The target is a cytoplasmic protein from the PVC group, possibly a single domain of it.

Target sequence: MSEENTLENIKIDGSNLWKEENFTDLQVGSIRKMTPIKLDGTEDEMRTATYSATTNIMTPNGALPISGEIEATNLEEAVENFSDAINAAVKKLQEDMIKMQQEQANKIVTPEELRGGKNDIII

Starting nanobody binder, numbered sequentially along the chain: QVQLQESGGGLVQAGGSLRLSCAASGNTSGIIEMGWYRQAPGKEREFVAAIARVGLPLYADSVKGRFTISRDNAKNTVYLQMNSLKPEDTAVYYCASTGKVYWGQGTQVTVSS

Co-folded model of the target and the binder:
């Protein structure tokens, strides 16, 4: 299947449109508000607007962008809850990293994988 | 609205130890991360260590095993325990918070042979 056919089949879903607004203090980070809209450009009051937080965190390899959903119904609440959202995203990332390390450790101690999973020939 | 104040720098012989402190004041409830950078004369400021309110600390490769960062959330203070110091650790050490938005004035660490 060619990539031209794949690209020709990519269509935007007009029944699931959102207006994206970005608010930044030009220092700490950004809040993204997603407002559901109808095709005529008016707000879709049957769906709820959402807020997300984005910032960079310090790492040995430079700045790492991190994002998380903010529990908020308006921009004032989003500003107030920004830090909680980012702290939760950092915690989630670290938990995921620990889970991956534990899964690698469990694979290593599995005798079947030790005997058959290496390039070393055990004859 | 956050102020950072470093302390604990000084002159020390190679192989020795120092403990740096950084106390945060002001509106500290929004602090996500605190950490340390350092700058030697003629060089760019480089990452040393960082610790978030929750989670594991991060270190530059050059200081792993020798430096330990810790955080006292009740005092809004981070510490950098620097052991087995080398002349190349000589630098001004800066405390940083919230993705490098807030900086202290720096504290000099000088390691002599």
């Amino acid at each position: 299947m060619s990539e031209e056919n794949t690209l020709e089949n990519i269509k935007i879903d007009g029944s699931n449109l959102w207006k994206e607004e970005n608010f930044t203090d030009l220092q700490v980070g950004s809040i993204r508000k997603m407002t559901p809209i109808k095709l005529d450009g008016t707000e879709d009051e049957m769906r709820t607007a959402t807020y997300s937080a984005t910032t960079n965190i310090m790492t040995p390899n430079g700045a790492l962008p991190i994002s998380g959903e903010i529990e908020a119904t308006n921009l004032e609440e989003a500003v107030e809850n920004f830090s909680d959202a980012i702290n939760a995203a950092v915690k989630k990332l670290q938990e995921d990293m620990i889970k991956m390390q534990q899964e690698q450790a469990n694979k290593i101690v599995t005798p079947e994988e030790l005997r058959g999973g290496k390039n070393d020939i055990i004859i | 609205q956050v102020q950072l104040q470093e302390s604990g720098g000084g002159l020390v012989q190679a192989g020795g130890s120092l403990r740096l402190s950084c106390a945060a004041s002001g509106n500290t409830s929004g602090i996500i991360e605190m950490g340390w950078y350092r700058q030697a004369p003629g060089k760019e400021r480089e990452f040393v260590a960082a610790i978030a309110r929750v989670g594991l600390p991060l270190y530059a490769d050059s200081v792993k095993g020798r430096f330990t960062i810790s955080r006292d959330n009740a005092k809004n203070t981070v510490y950098l325990q620097m052991n087995s110091l080398k002349p190349e650790d000589t630098a001004v050490y800066y405390c940083a918070s919230t993705g490098k938005v807030y900086w202290g004035q720096g504290t000099q660490v000088t390691v002599s042979s």

All structures and changes in binding described here are computed predictions, and none has been checked by experiment.

## Mutant 1: positions 35, 53 and 54

In the binder, G35 grazes the target's M58, R53 grazes its N87, and V54 packs against its K91. What happens with G35->N, R53->L and V54->Q?

The mutant is a poorer predicted binder, so the starting sequence remains the working design. No reliable pose emerges, and the effects of the three substitutions cannot be separated.

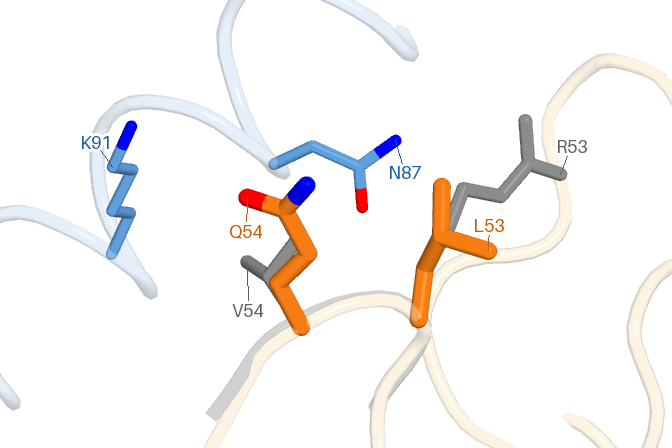
V54->Q and R53->L are overlaid on the earlier pose near N87 and K91, with old side chains gray, new ones orange and target residues blue. These views use one predicted model apiece and draw its polar contacts as dashes; the text counts only contacts that most of the models share.

## Mutant 2: position 32

I32, in the binder's CDR1 loop, rests against target I86. What does I32->N do?

It comes out behind in the prediction and is dropped. Its placement is uncertain, but a polar amide probably suits this nonpolar contact less well than isoleucine.

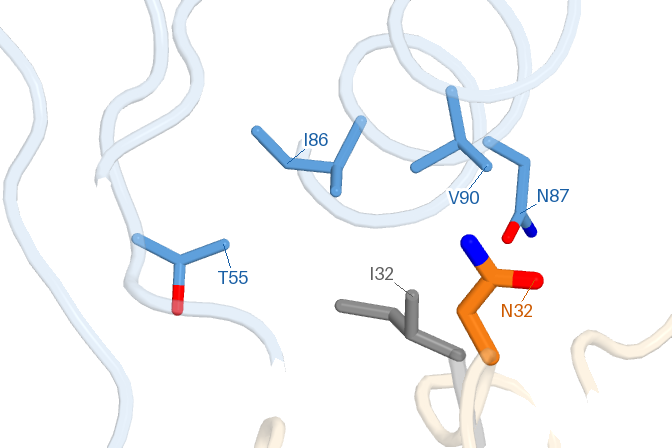
I32->N is overlaid on the earlier pose near target T55, I86, N87 and V90.

## Mutant 3: positions 55 and 96

Binder G55 and A96 only brush the target's Q94 and M58, respectively. How do G55->E and A96->S fare?

The pair is expected to reduce affinity and is not kept. There is no dependable model of the complex, though one possibility is that CDR2 needs glycine's flexibility at 55.

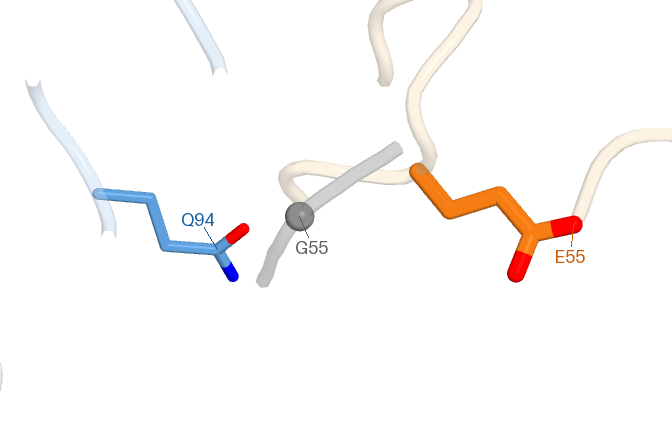
G55->E is shown beside target Q94.

## Mutant 4: position 58

The binder's L58, in CDR2, lies against target T59 and P60. What is the effect of L58->Y?

This is a poorer predicted binder, and leucine stays. The pose is unresolved, but tyrosine's hydroxyl may be hard to accommodate in a largely nonpolar spot.

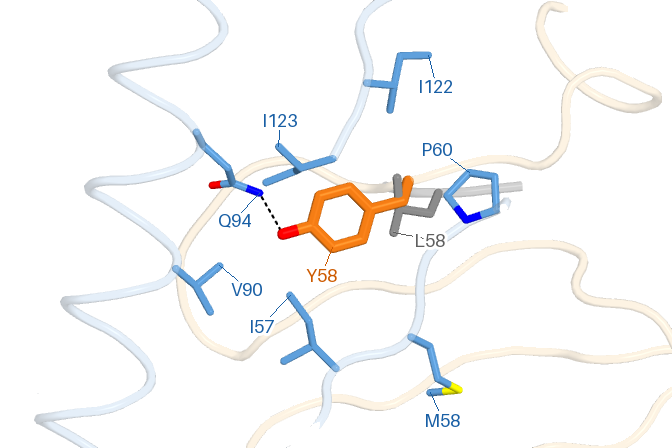
L58->Y is shown with target residues including I57, M58 and P60.

## Mutant 5: positions 31, 32 and 99

Binder I31 has no consistent partner, I32 packs against target I86, and G99 skims target N56 and M58. What follows from I31->G, I32->L and G99->H?

The mutant falls behind in the prediction and is set aside. With no trustworthy pose, there are no new contacts to explain why.

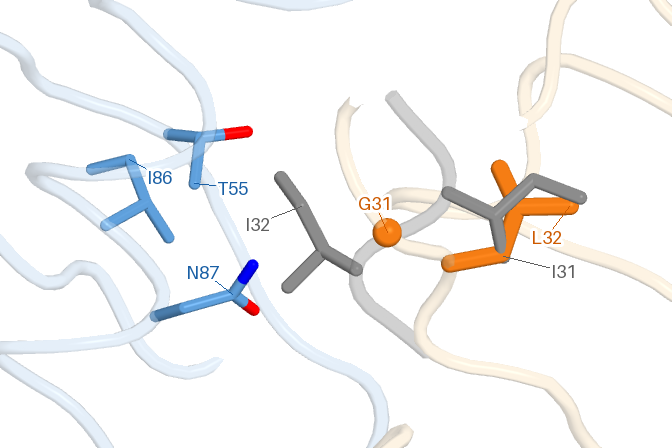
I32->L and I31->G are overlaid on the earlier pose near target T55, I86 and N87.

## Mutant 6: positions 54 and 101

Binder V54 leans on target K91, and V101 in CDR3 on target Q27. How does the design respond to V54->I and V101->L?

Predicted binding is poorer, so both valines stay. The model cannot place this mutant with confidence. Each substitution adds just one carbon, which hints that at least one site has little spare room.

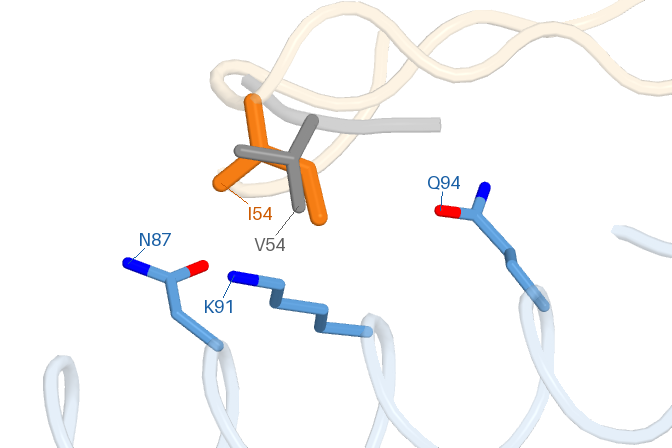
V54->I is shown near target N87, K91 and Q94.

## Mutant 7: positions 33, 59 and 98

Binder E33 packs against target I57 and M58 and hydrogen bonds to the M58 backbone. Binder Y59 grazes target P60, and T98 contacts target V28. What do E33->Y, Y59->L and T98->L do?

They are expected to reduce affinity and are discarded. No clear pose forms. Losing the carboxylate at 33 is a plausible cause, though untested on its own.

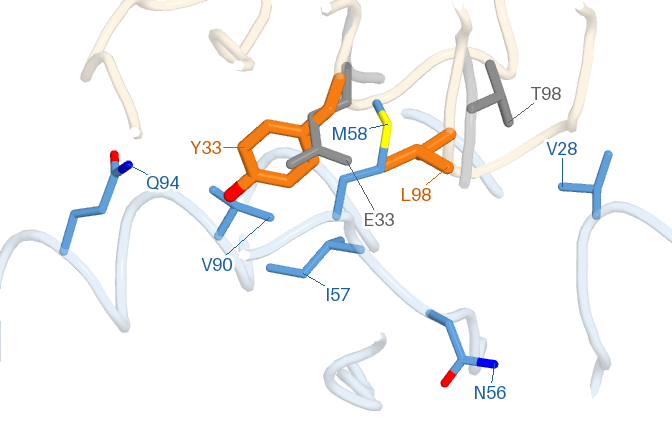
E33->Y and T98->L are overlaid on the earlier pose near target V28, I57 and M58.

## Mutant 8: positions 55, 58 and 59

In CDR2, G55 brushes target Q94, L58 sits against target T59 and P60, and Y59 brushes that same proline. What comes of G55->V, L58->V and Y59->N?

The result is a poorer predicted binder, and the working design stands. The pose is uncertain. Valine might restrict the loop at 55 or fall short of the target at 58.

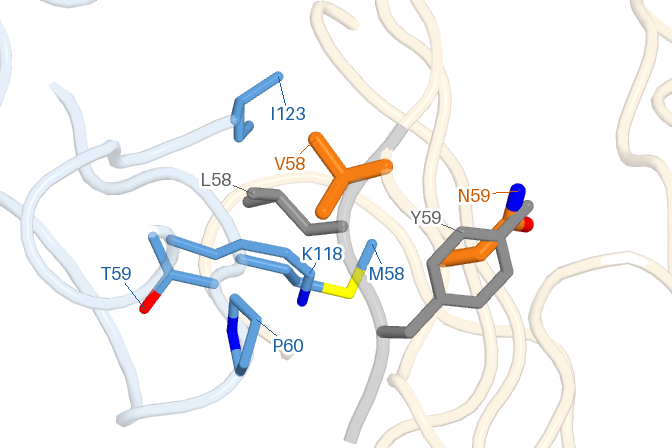
L58->V and Y59->N are shown near target M58, T59 and P60.

## Mutant 9: positions 30, 31 and 55

Binder G30 and G55 lightly touch target S83 and Q94, respectively, while I31 makes no lasting contact. How do G30->K, I31->Q and G55->A compare?

They come out behind in the prediction, without a convincing pose, and are not kept. Each replacement of G55 has accompanied a loss, but always alongside other substitutions.

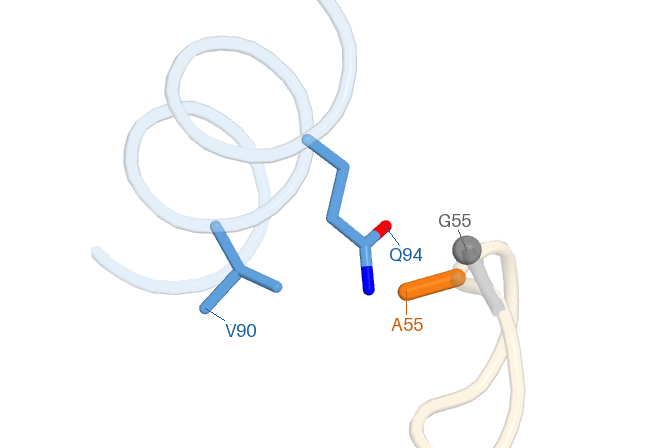
G55->A is overlaid on the earlier pose near target V90 and Q94.

## Mutant 10: positions 30, 32 and 33

In CDR1, G30 grazes target S83, I32 contacts target I86, and E33 lies against target I57 and M58, bonding to the latter's backbone. What happens with G30->D, I32->P and E33->V?

This combination is expected to reduce affinity and is dropped. Its position on the target is unclear. Valine's side chain cannot hydrogen bond and proline may distort the loop, so either could contribute.

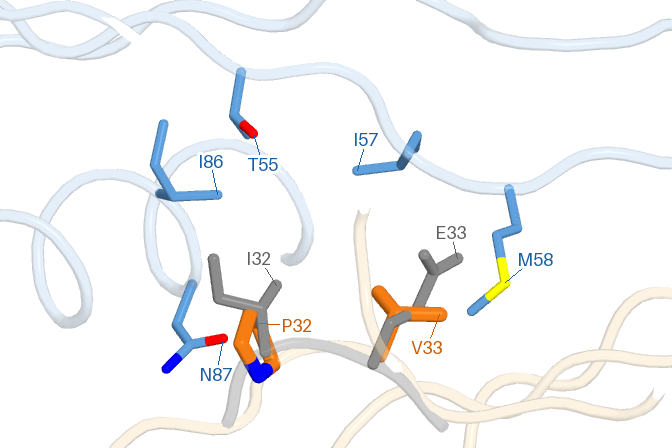
E33->V and I32->P are overlaid on the earlier pose near target T55, I57, M58 and I86.

## Mutant 11: position 33

Binder E33 packs against target I57 and M58 and hydrogen bonds to the M58 backbone. What does E33->D do?

It is a far better predicted binder and becomes the working design. D33 keeps the same contacts. In CDR2, V54 gains packing against target V90 and L56 against target M97, while the L56 backbone loses its hydrogen bond to target Q94. The shorter side chain probably holds the same bond with less flexibility, and may let CDR2 settle against the target's helix.

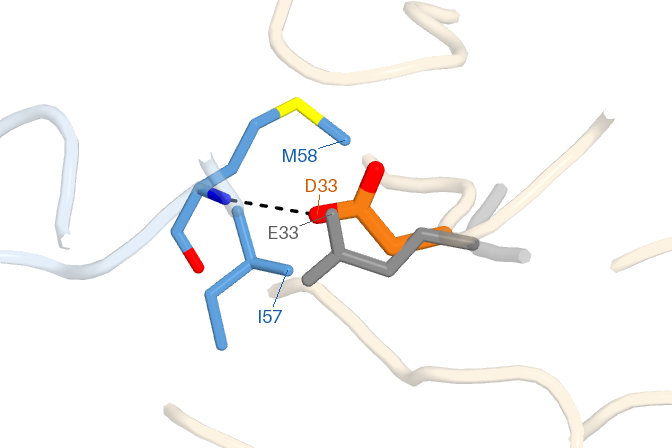
E33->D is shown with target I57 and M58.

## Mutant 12: position 56

Binder L56 now nestles among V90, L93, Q94 and M97 on the target's helix. What is the effect of L56->D?

The mutant comes out far behind in the prediction, so leucine stays. The pose shifts, and D56 makes only a backbone hydrogen bond to Q94. Binder Y102 gains a hydrogen bond to target Q27, but V54 loses its packing on target V90, and V101 on Q27. A short, charged side chain probably cannot replace leucine's fit against this hydrophobic patch.

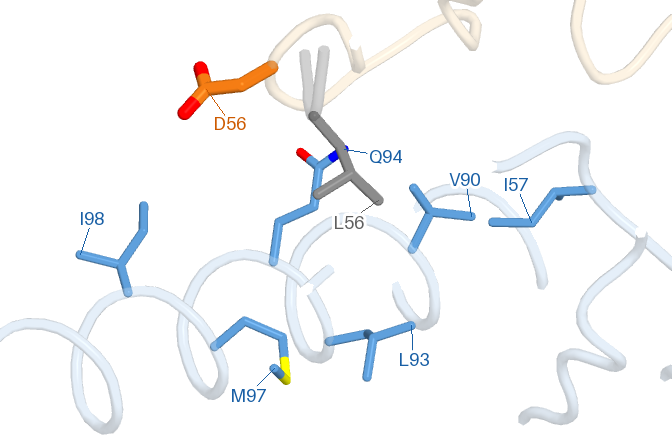
L56->D is shown among target residues including V90, L93, Q94 and M97.

## Mutant 13: positions 53 and 58

Binder R53 skims target N87, and L58 now packs against target T59. How do R53->N and L58->F fare?

The pair is expected to enhance affinity, and both enter the working design. N53 still only skims N87, whereas F58 spreads across target I57, T59 and P60. The ring is the likelier contributor, offering a broad nonpolar face without tyrosine's hydroxyl, though it is not tested alone.

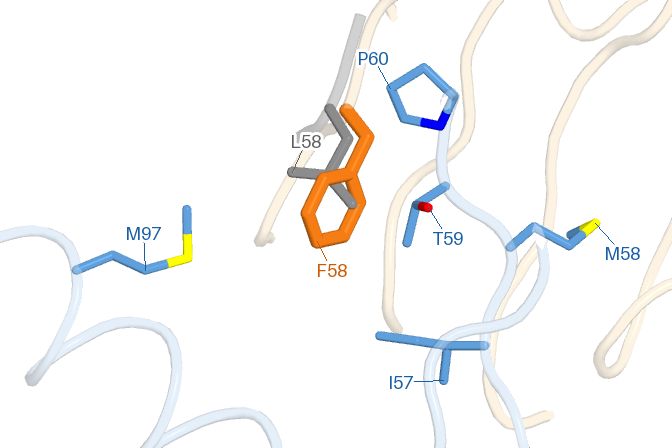
L58->F is shown with target residues including I57, T59 and P60.

## Mutant 14: positions 30, 99 and 102

Binder G30 has only slight contact with target S83, G99 with target N56 and M58, and Y102 with target Q27. What follows from G30->R, G99->R and Y102->F?

The mutant comes out ahead in the prediction, and all three are carried forward. R30 hydrogen bonds to Q27 and packs against target V28, R99 bonds to the Q27 backbone, and F102 rests against Q27. Binder I32 loses its contact with target I86. A fuller hold on the Q27 loop may explain the gain, but no single substitution can be credited.

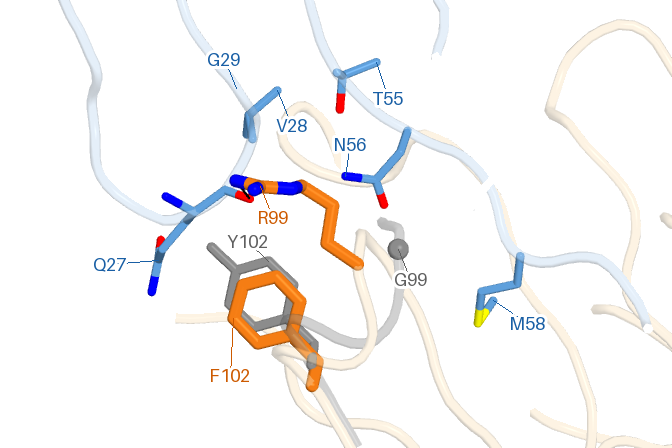
G99->R and Y102->F are shown near target Q27, V28, N56 and M58.

## Mutant 15: position 56

Binder L56 still contacts target V90, L93, Q94 and M97. What does L56->I do?

It is a much poorer predicted binder and is discarded. No reliable pose is found. Isoleucine matches leucine in size and is also hydrophobic, but it branches nearer the backbone, so shape probably matters here too.

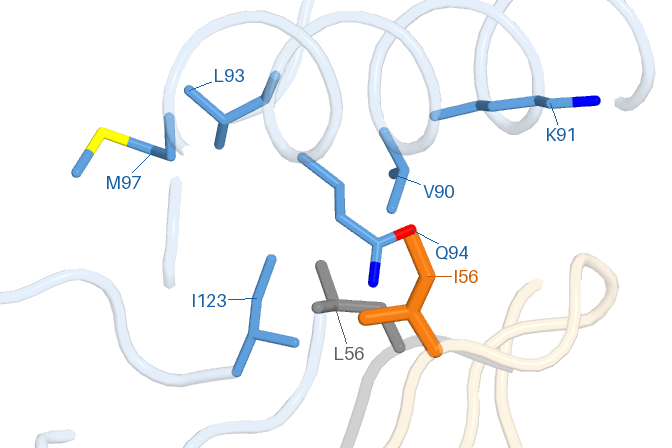
L56->I is shown among target residues including V90, L93, Q94 and M97.

## Mutant 16: position 30

Binder R30 hydrogen bonds to target Q27 and lies against target V28. What happens with R30->V?

The two designs come out about level in the prediction, and the working design keeps R30. V30 retains the V28 contact, while the hydrogen bond and binder F102's packing against Q27 both disappear. Those two interactions therefore seem to add little.

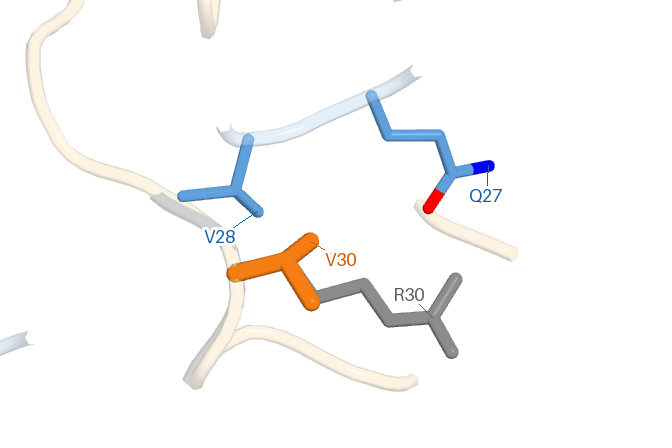
R30->V is shown with target Q27 and V28.

## Mutant 17: positions 58 and 96

Binder F58 covers target I57, T59 and P60, and A96 grazes target M58. What comes of F58->R and A96->P?

They are expected to reduce affinity sharply and are not kept. R58 touches I57 and bonds to the M58 backbone but loses T59 and P60, while P96 has no stable contact.

Binder I32 moves from target T55 to I86, and the L56 backbone regains its bond to target Q94. In CDR3, T98 loses target V28 and R99 loses its bond to the Q27 backbone. Lost ring packing, a CDR3 distorted by proline, or both could be responsible.

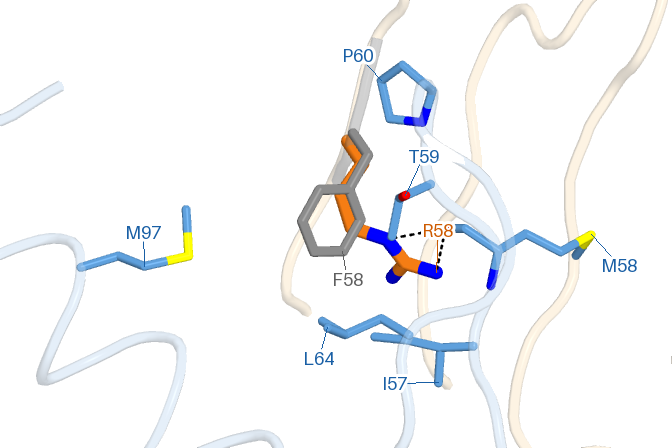
F58->R is shown with target residues including I57, M58, T59 and P60.

## What the target wants from a binder

The best design overall is mutant 14, carrying G30->R, E33->D, R53->N, L58->F, G99->R and Y102->F. It is a far better predicted binder than the start, and its interface is modelled with confidence.

Final sequence: QVQLQESGGGLVQAGGSLRLSCAASGNTSRIIDMGWYRQAPGKEREFVAAIANVGLPFYADSVKGRFTISRDNAKNTVYLQMNSLKPEDTAVYYCASTRKVFWGQGTQVTVSS

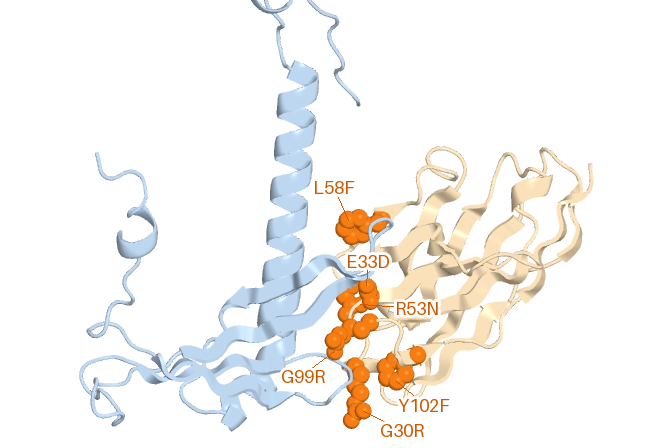
The final complex shows the target in pale blue and the binder in pale orange, with side chains that differ from the start as orange spheres.

The predictions favor a binder centered on the target's stretch from I57 to P60. Binder Y37, F47, A50 and K100 surround target M58, and a short acid at binder position 33 bonds to its backbone. Aspartate there gives the clearest predicted gain. At binder position 58, phenylalanine appears to suit target I57, T59 and P60.

On the target's helix, the predictions favor leucine specifically at binder position 56, against V90, L93, Q94 and M97, with binder V54 alongside. At the target's Q27 and V28, the best design uses packing from T98 and V101 and a hydrogen bond from R99 to the Q27 backbone. Binder position 30 accepts either arginine or valine.

The substitutions to avoid, as predicted, are aspartate or isoleucine at binder position 56, tyrosine at 58 and asparagine at 32. Keeping G55 and the carboxylate at 33 also looks prudent, although both were removed only in combination with other substitutions.